The target is a CS domain-containing protein from Stramenopiles.

Target sequence: MVATPRFHVTQDAAWVFVHVHVPFVRVSDMEFYVDNVDFTFFCKPYLLKLHFPHEVVDDELAKAVYDPNKENGTIVVHLPKKEPGQEFPDLDIPTSNGVSE

Starting nanobody sequence: EVQLVESGGGVVQPGGSLRLSCAASGSSFTILNSAWYRQAPGKQRELVALILSSGLIISADSVKGRFTISRVNAKDTVYLQMNSLRPEDTALYYCYMHVDEDGDEVEYWGQGTLVTVSS

A model of the two together, with the target as the first chain:
Amino acid sequence: MVATPRFHVTQDAAWVFVHVHVPFVRVSDMEFYVDNVDFTFFCKPYLLKLHFPHEVVDDELAKAVYDPNKENGTIVVHLPKKEPGQEFPDLDIPTSNGVSE
Amino acid sequence: EVQLVESGGGVVQPGGSLRLSCAASGSSFTILNSAWYRQAPGKQRELVALILSSGLIISADSVKGRFTISRVNAKDTVYLQMNSLRPEDTALYYCYMHVDEDGDEVEYWGQGTLVTVSS
Repeated sequence: MVATPRFHVTQDAAWVFVHVHVPFVRVSDMEFYVDNVDFTFFCKPYLLKLHFPHEVVDDELAKAVYDPNKENGTIVVHLPKKEPGQEFPDLDIPTSNGVSE
Repeated sequence: EVQLVESGGGVVQPGGSLRLSCAASGSSFTILNSAWYRQAPGKQRELVALILSSGLIISADSVKGRFTISRVNAKDTVYLQMNSLRPEDTALYYCYMHVDEDGDEVEYWGQGTLVTVSS
């Protein structure tokens, strides 16, 4: 059984930041990957799939930051933009299926 | 059987730097995940930084931008570079590794290395 986490997305010139609310998870179970514009995040039991308007890369520069105190656990995934300076529109709007907007 | 040995702890002034090392030794193992945890007096053990088999790095927000985990697979060694140290970083730092040992996934912990940050 999987659950869709609450999330939001922010950016700067070179990075996309996916903020995922994941209360009470084991962080060592976390994985993510990117296929061009398709982002997938796993952290049992949470599954998040997003489609970005532009490409990001999943290479050795990609990383995550964990704050166990923010909403009982928040992971921020840092994804390098394929083209730094590219604006990613509409990132402040939830894009996950089945989540209230 | 795998044994983890940490080193690099010590006493340092605020703003200083330290580099922790953790070497794994044993026979017939493959490291899957490596991490550093810390435990300050009266507090729960908390994750500091984690590096997965894929190379993905996860850092605690409290140390973001100041601490960097890295590994050298050929040496079965994981490192923690700690910069801009603060008194609240004072803790016993534990190396953690999740390994595949002949088809069994086993978790190992080091004995801990003490880091003291005081003015």

All structures and outcomes here come from computed predictions of the interface, not from measurements.

The first mutant changes binder isoleucine 58 to proline, in CDR2 (numbering runs sequentially along each chain). The starting design has no reliable placement on the target, so Ile58 has no contacts to describe. The mutant ranks lower and is dropped. It is not reliably placed either, so contacts cannot explain the result, though proline restricts the backbone and removes a hydrogen bond donor.

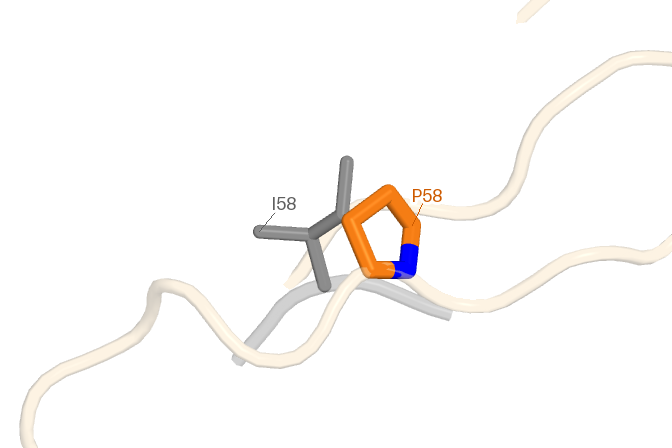
Isoleucine 58 (gray) to proline (orange), with the old binder laid onto the new pose and no target residue (blue in other close-ups) near enough to draw. Each close-up shows one of several predicted models, with close polar atoms joined by dashes; only those that persist from model to model count as bonds in the text.

In CDR1, the next swap is asparagine 33 to aspartate, at a position with no established target partner. Predicted affinity is lower, and Asn33 stays. The pose remains uncertain. Since the two side chains are nearly the same shape, the cost may come from adding a negative charge or losing the amide's hydrogen bond donor.

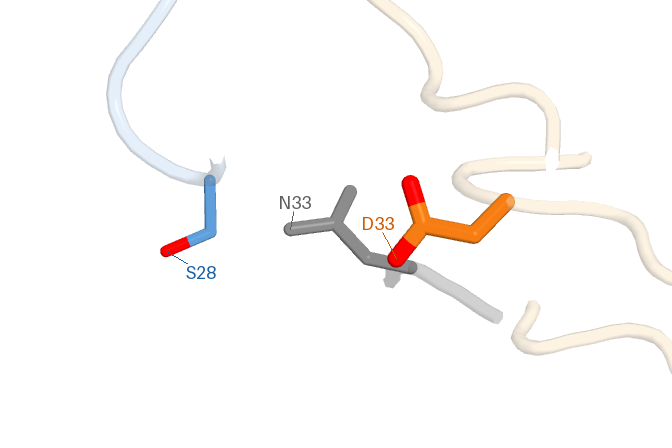
Asparagine 33 to aspartate, shown with target Ser28.

Back in CDR2, leucine 50 to aspartate replaces another residue whose contacts are unknown. The modelled interaction gets weaker, so the starting design stands. No dependable pose emerges, but one possibility is that this position needs a nonpolar side chain.

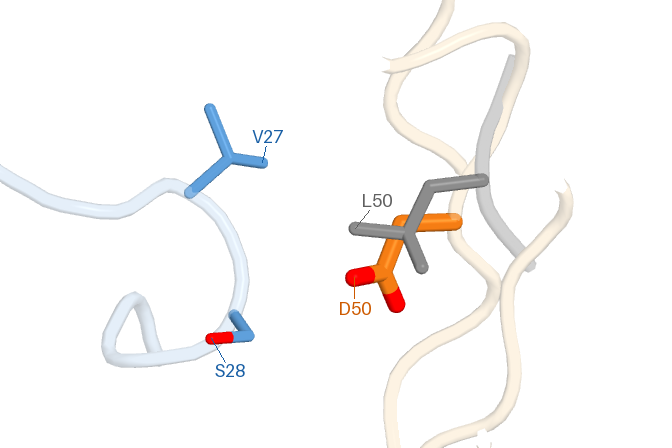
Leucine 50 to aspartate, shown with target Val27 and Ser28.

Another mutant takes isoleucine 58 to glutamate, still with no defined contacts for the original residue. It ranks below the starting design and is set aside. Its placement is also unresolved, so it is only a guess that charge is unwelcome here.

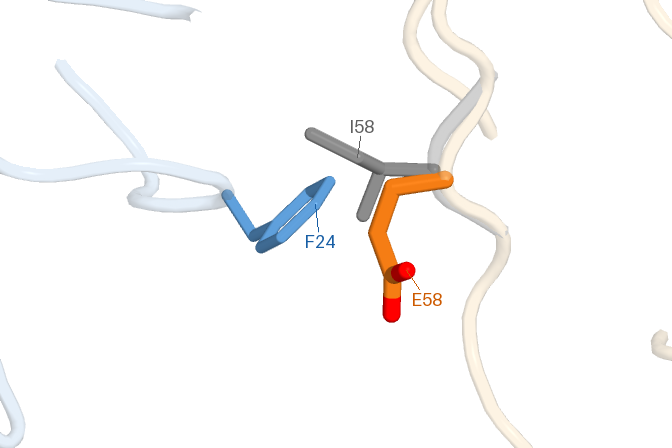
Isoleucine 58 to glutamate, with the old binder superposed on the new pose and target Phe24 drawn.

Next door in CDR2 comes serine 59 to threonine; the serine has no assignable contacts. This mutant ranks higher and becomes the best design so far. The binder now has a well-defined pose, in which the backbone of Thr59 hydrogen bonds to the backbones of target Ala64 and Tyr66, both in a strand. Threonine branches at its beta carbon and favors an extended backbone, so it may help this segment pair with the target strand.

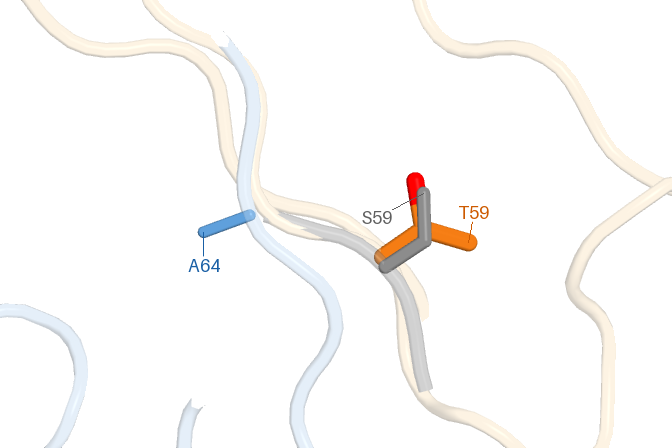
Serine 59 to threonine, shown with target Ala64.

With Thr59 in place, the next swap is leucine 56 to aspartate, in CDR2, where the leucine rests against target Phe32. Predicted affinity is far lower, and the swap is discarded. The binder no longer settles into a clear position. A short, charged side chain is probably a poor partner for the phenyl ring, since burying it means shedding water with little in return.

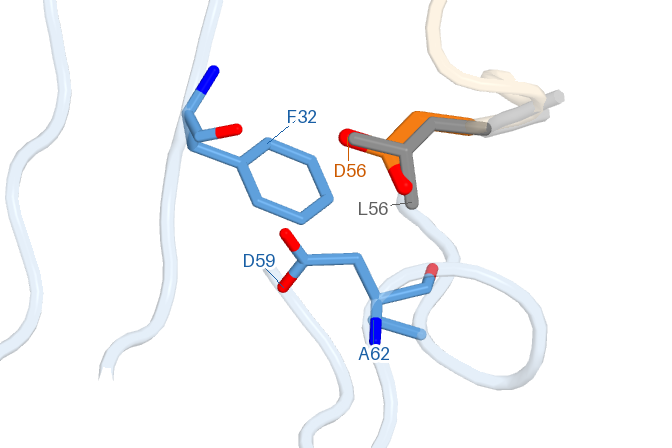
Leucine 56 to aspartate, with the mutant laid onto the earlier pose beside target Phe32, Asp59 and Ala62.

Leucine 52 to serine alters a CDR2 residue that touches target Met30. The mutant is expected to be a weaker binder and is not kept. Its pose becomes uncertain, plausibly because serine is too small and polar to replace the leucine's hydrophobic contact.

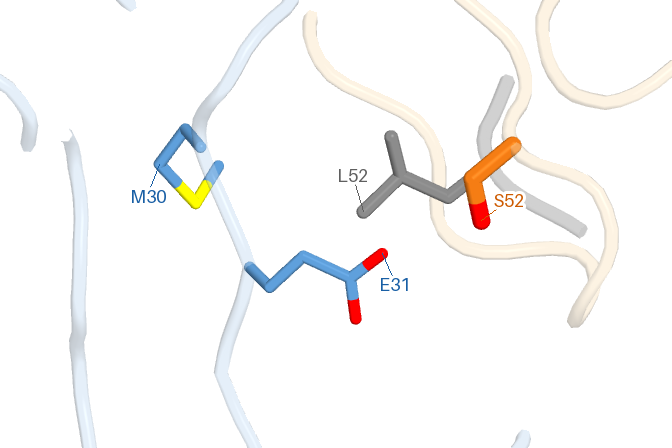
Leucine 52 to serine, shown with target Met30 and Glu31.

At the same position, leucine 52 to methionine again replaces the side chain lying against target Met30. The modelled interaction gets stronger, and Met52 is carried forward. It keeps the Met30 contact and also reaches target Phe32. Nearby, binder Ile58 leaves target Met30 and picks up Val27, Phe32 and Ile75. The longer, more flexible methionine seems to let this whole nonpolar cluster fit together better.

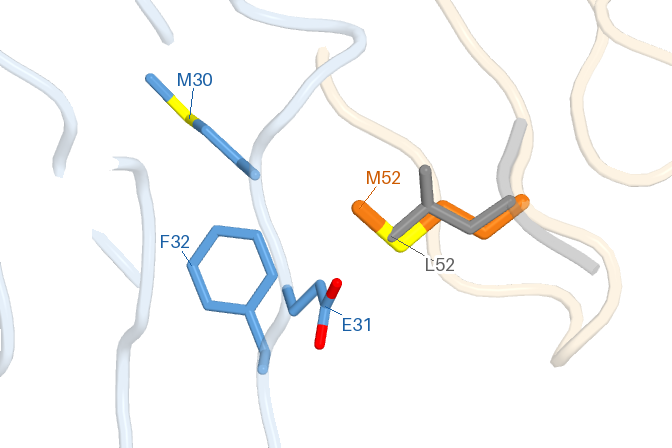
Leucine 52 to methionine, shown with target Met30, Glu31 and Phe32.

The following mutant changes isoleucine 58 to aspartate, with the isoleucine now nestled among target Val27, Phe32 and Ile75. It ranks far lower, so Ile58 remains. The pose can no longer be trusted. Placing a carboxylate among those hydrophobic residues is likely to be costly, a reading that agrees with the earlier glutamate result.

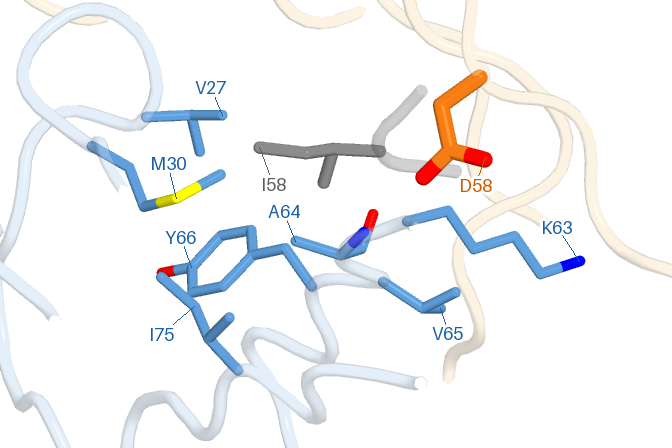
Isoleucine 58 to aspartate, with target residues including Val27, Met30, Ala64, Tyr66 and Ile75.

In CDR3, histidine 98 to lysine replaces a residue that makes no consistent contact with the target. Predicted affinity is higher, and Lys98 joins the best design so far. The lysine forms a salt bridge with target Asp29 and a hydrogen bond to the backbone of target Ser28, while binder Ile58 regains its contact with target Met30. Lysine's reach and positive charge probably let it use polar partners that histidine leaves unengaged.

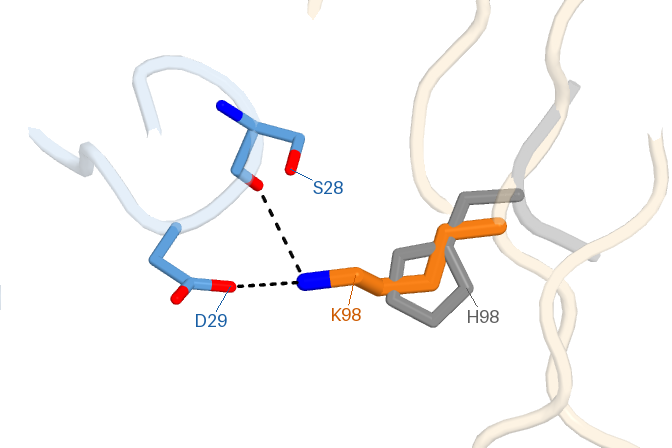
Histidine 98 to lysine, shown with target Ser28 and Asp29.

The next swap is leucine 56 to phenylalanine, where the leucine currently touches target Phe32 and Ala62. This mutant is expected to be a stronger binder, and it is kept. Phe56 holds both contacts and adds target Lys63, Ala64 and Val77. Elsewhere, binder Leu50 gains target Val27, binder Met52 and Ile58 lose target Glu31 and Met30 respectively, and binder Lys98 comes near the like-charged target Arg26. The broad ring likely covers enough extra nonpolar surface to outweigh any such costs, which also fits aspartate's poor showing here.

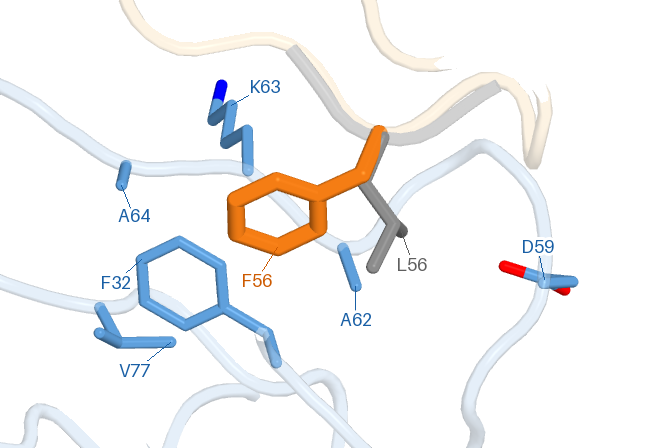
Leucine 56 to phenylalanine, shown with target Phe32, Asp59, Ala62, Lys63, Ala64 and Val77.

Aspartate 102 to glycine removes a CDR3 side chain with no persistent target partner. The ranking is about the same, and Asp102 is retained. Glycine does not engage the target either, suggesting that neither charge nor flexibility at this spot matters much to the interface.

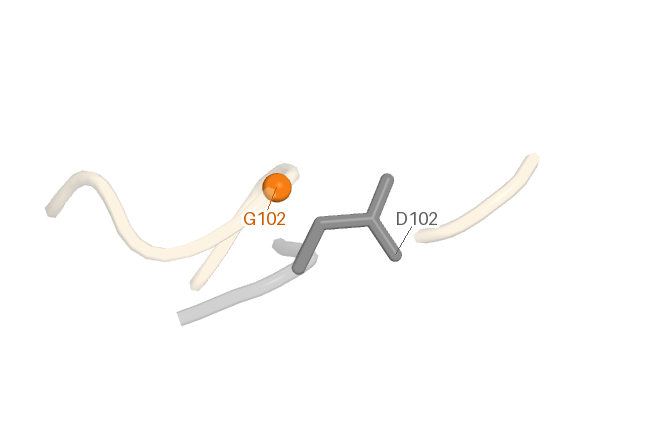
Aspartate 102 to glycine, with no target residue close enough to draw.

In the binder's CDR1, serine 28 to threonine changes another residue lacking any regular contact with the target. Predicted affinity is essentially unchanged, and the swap is not adopted. Threonine finds no lasting partner, so its extra methyl group presumably has nothing to act on.

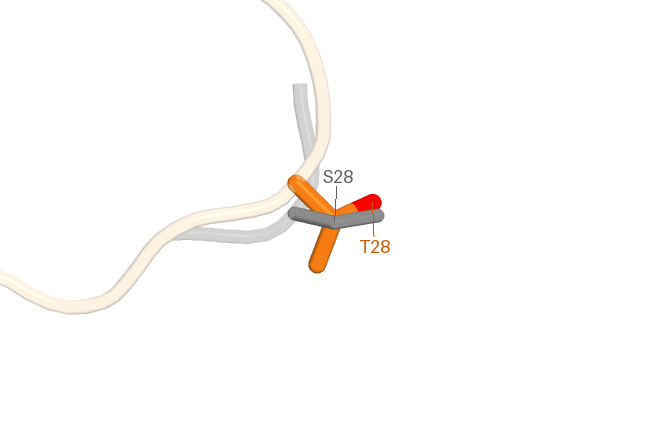
Binder serine 28 to threonine, with no target residue within drawing range.

Isoleucine 58 to leucine moves the branch point of a side chain that sits against target Val27, Phe32, Ala64 and Ile75. The modelled interaction gets weaker, and the best design so far keeps its isoleucine. Leu58 still touches target Val27, Ala64 and Ile75, but trades Phe32 for Met30 and Tyr66. Its binder neighbors change too: Met52 gains target Glu31, Leu50 loses target Val27, and Phe56 loses target Lys63 and Ala64. Hydrophobicity alone is apparently not enough, and isoleucine's shape may support the packing around it.

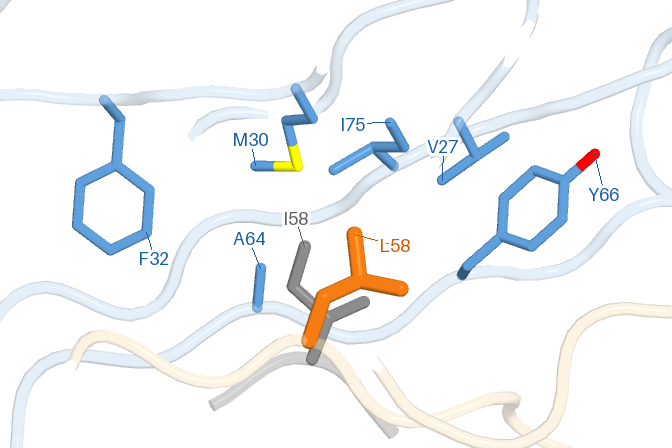
Isoleucine 58 to leucine, shown with target Val27, Met30, Phe32, Ala64, Tyr66 and Ile75.

Threonine 59 to arginine changes the residue whose backbone pairs with target Ala64 and Tyr66. The mutant ranks far lower and is rejected. Arg59 makes the same backbone hydrogen bonds, so the contacts do not account for the drop. Threonine's advantage over both serine and arginine may lie in its compact, branched shape and its preference for strands.

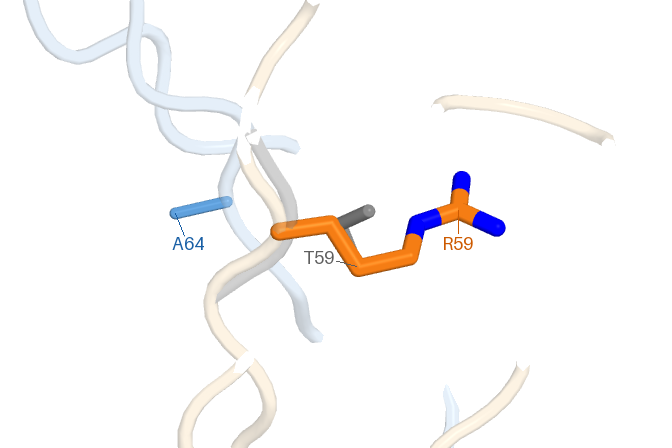
Threonine 59 to arginine, shown with target Ala64.

Leucine 50 to methionine lengthens a side chain that lies against target Val27 and Ser28. The modelled interaction holds about level, so Leu50 stays. Met50 touches the same residues, and binder Asn33 gains a hydrogen bond to target Ser28. Close approaches between like charges also disappear, those of binder Lys98 to target Arg26 and of binder Glu107 to target Asp29. These shifts bring no clear benefit, and either nonpolar residue seems adequate where aspartate is not.

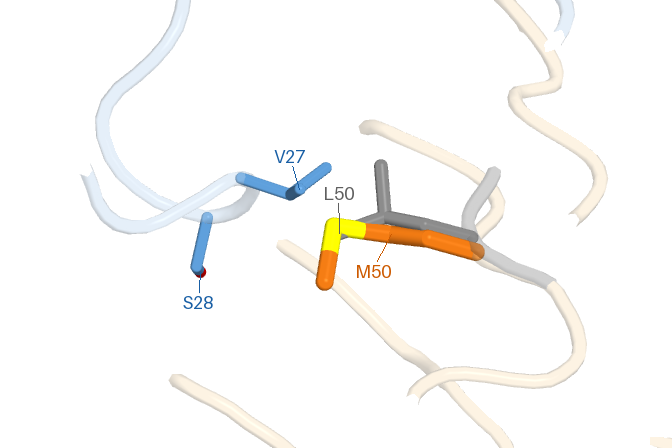
Leucine 50 to methionine, shown with target Val27 and Ser28.

The best design overall combines serine 59 to threonine, leucine 52 to methionine, histidine 98 to lysine and leucine 56 to phenylalanine. It ranks far higher than the starting nanobody, and its interface is predicted with confidence.

Final sequence: EVQLVESGGGVVQPGGSLRLSCAASGSSFTILNSAWYRQAPGKQRELVALIMSSGFIITADSVKGRFTISRVNAKDTVYLQMNSLRPEDTALYYCYMKVDEDGDEVEYWGQGTLVTVSS

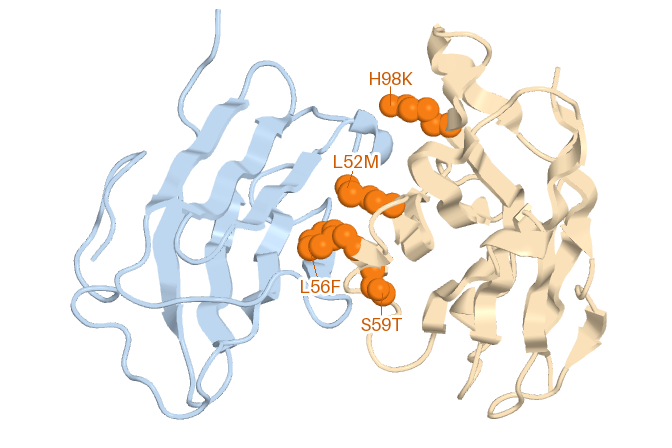
The whole final complex, with the target pale blue, the binder pale orange and the side chains that differ from the start as orange spheres.

For this target, the predictions favor a hydrophobic CDR2 face over the patch formed by target Val27, Met30, Phe32, Ala64, Ile75 and Val77. Of the binder residues tried, that means flexible methionine at 52, aromatic phenylalanine at 56, isoleucine specifically at 58, and leucine or methionine at 50, with framework Leu47 also covering target Val27. They also favor backbone pairing along the target strand at Ala64 and Tyr66, supplied by binder Ile57, Thr59 and Asp61, with beta-branched threonine preferred at 59.

Polar contacts complete the modelled interface. A long, positive lysine at binder position 98 meets target Asp29, binder Glu107 forms a salt bridge with target Arg26, and neutral binder Asn33 hydrogen bonds to the backbone of target Ser28. The swaps at binder positions 28 and 102, which make no steady contact, offer little. The predictions argue against negative charge at binder positions 33, 50, 56 and 58, against a small polar residue at 52, against proline or leucine at 58, and against arginine at 59.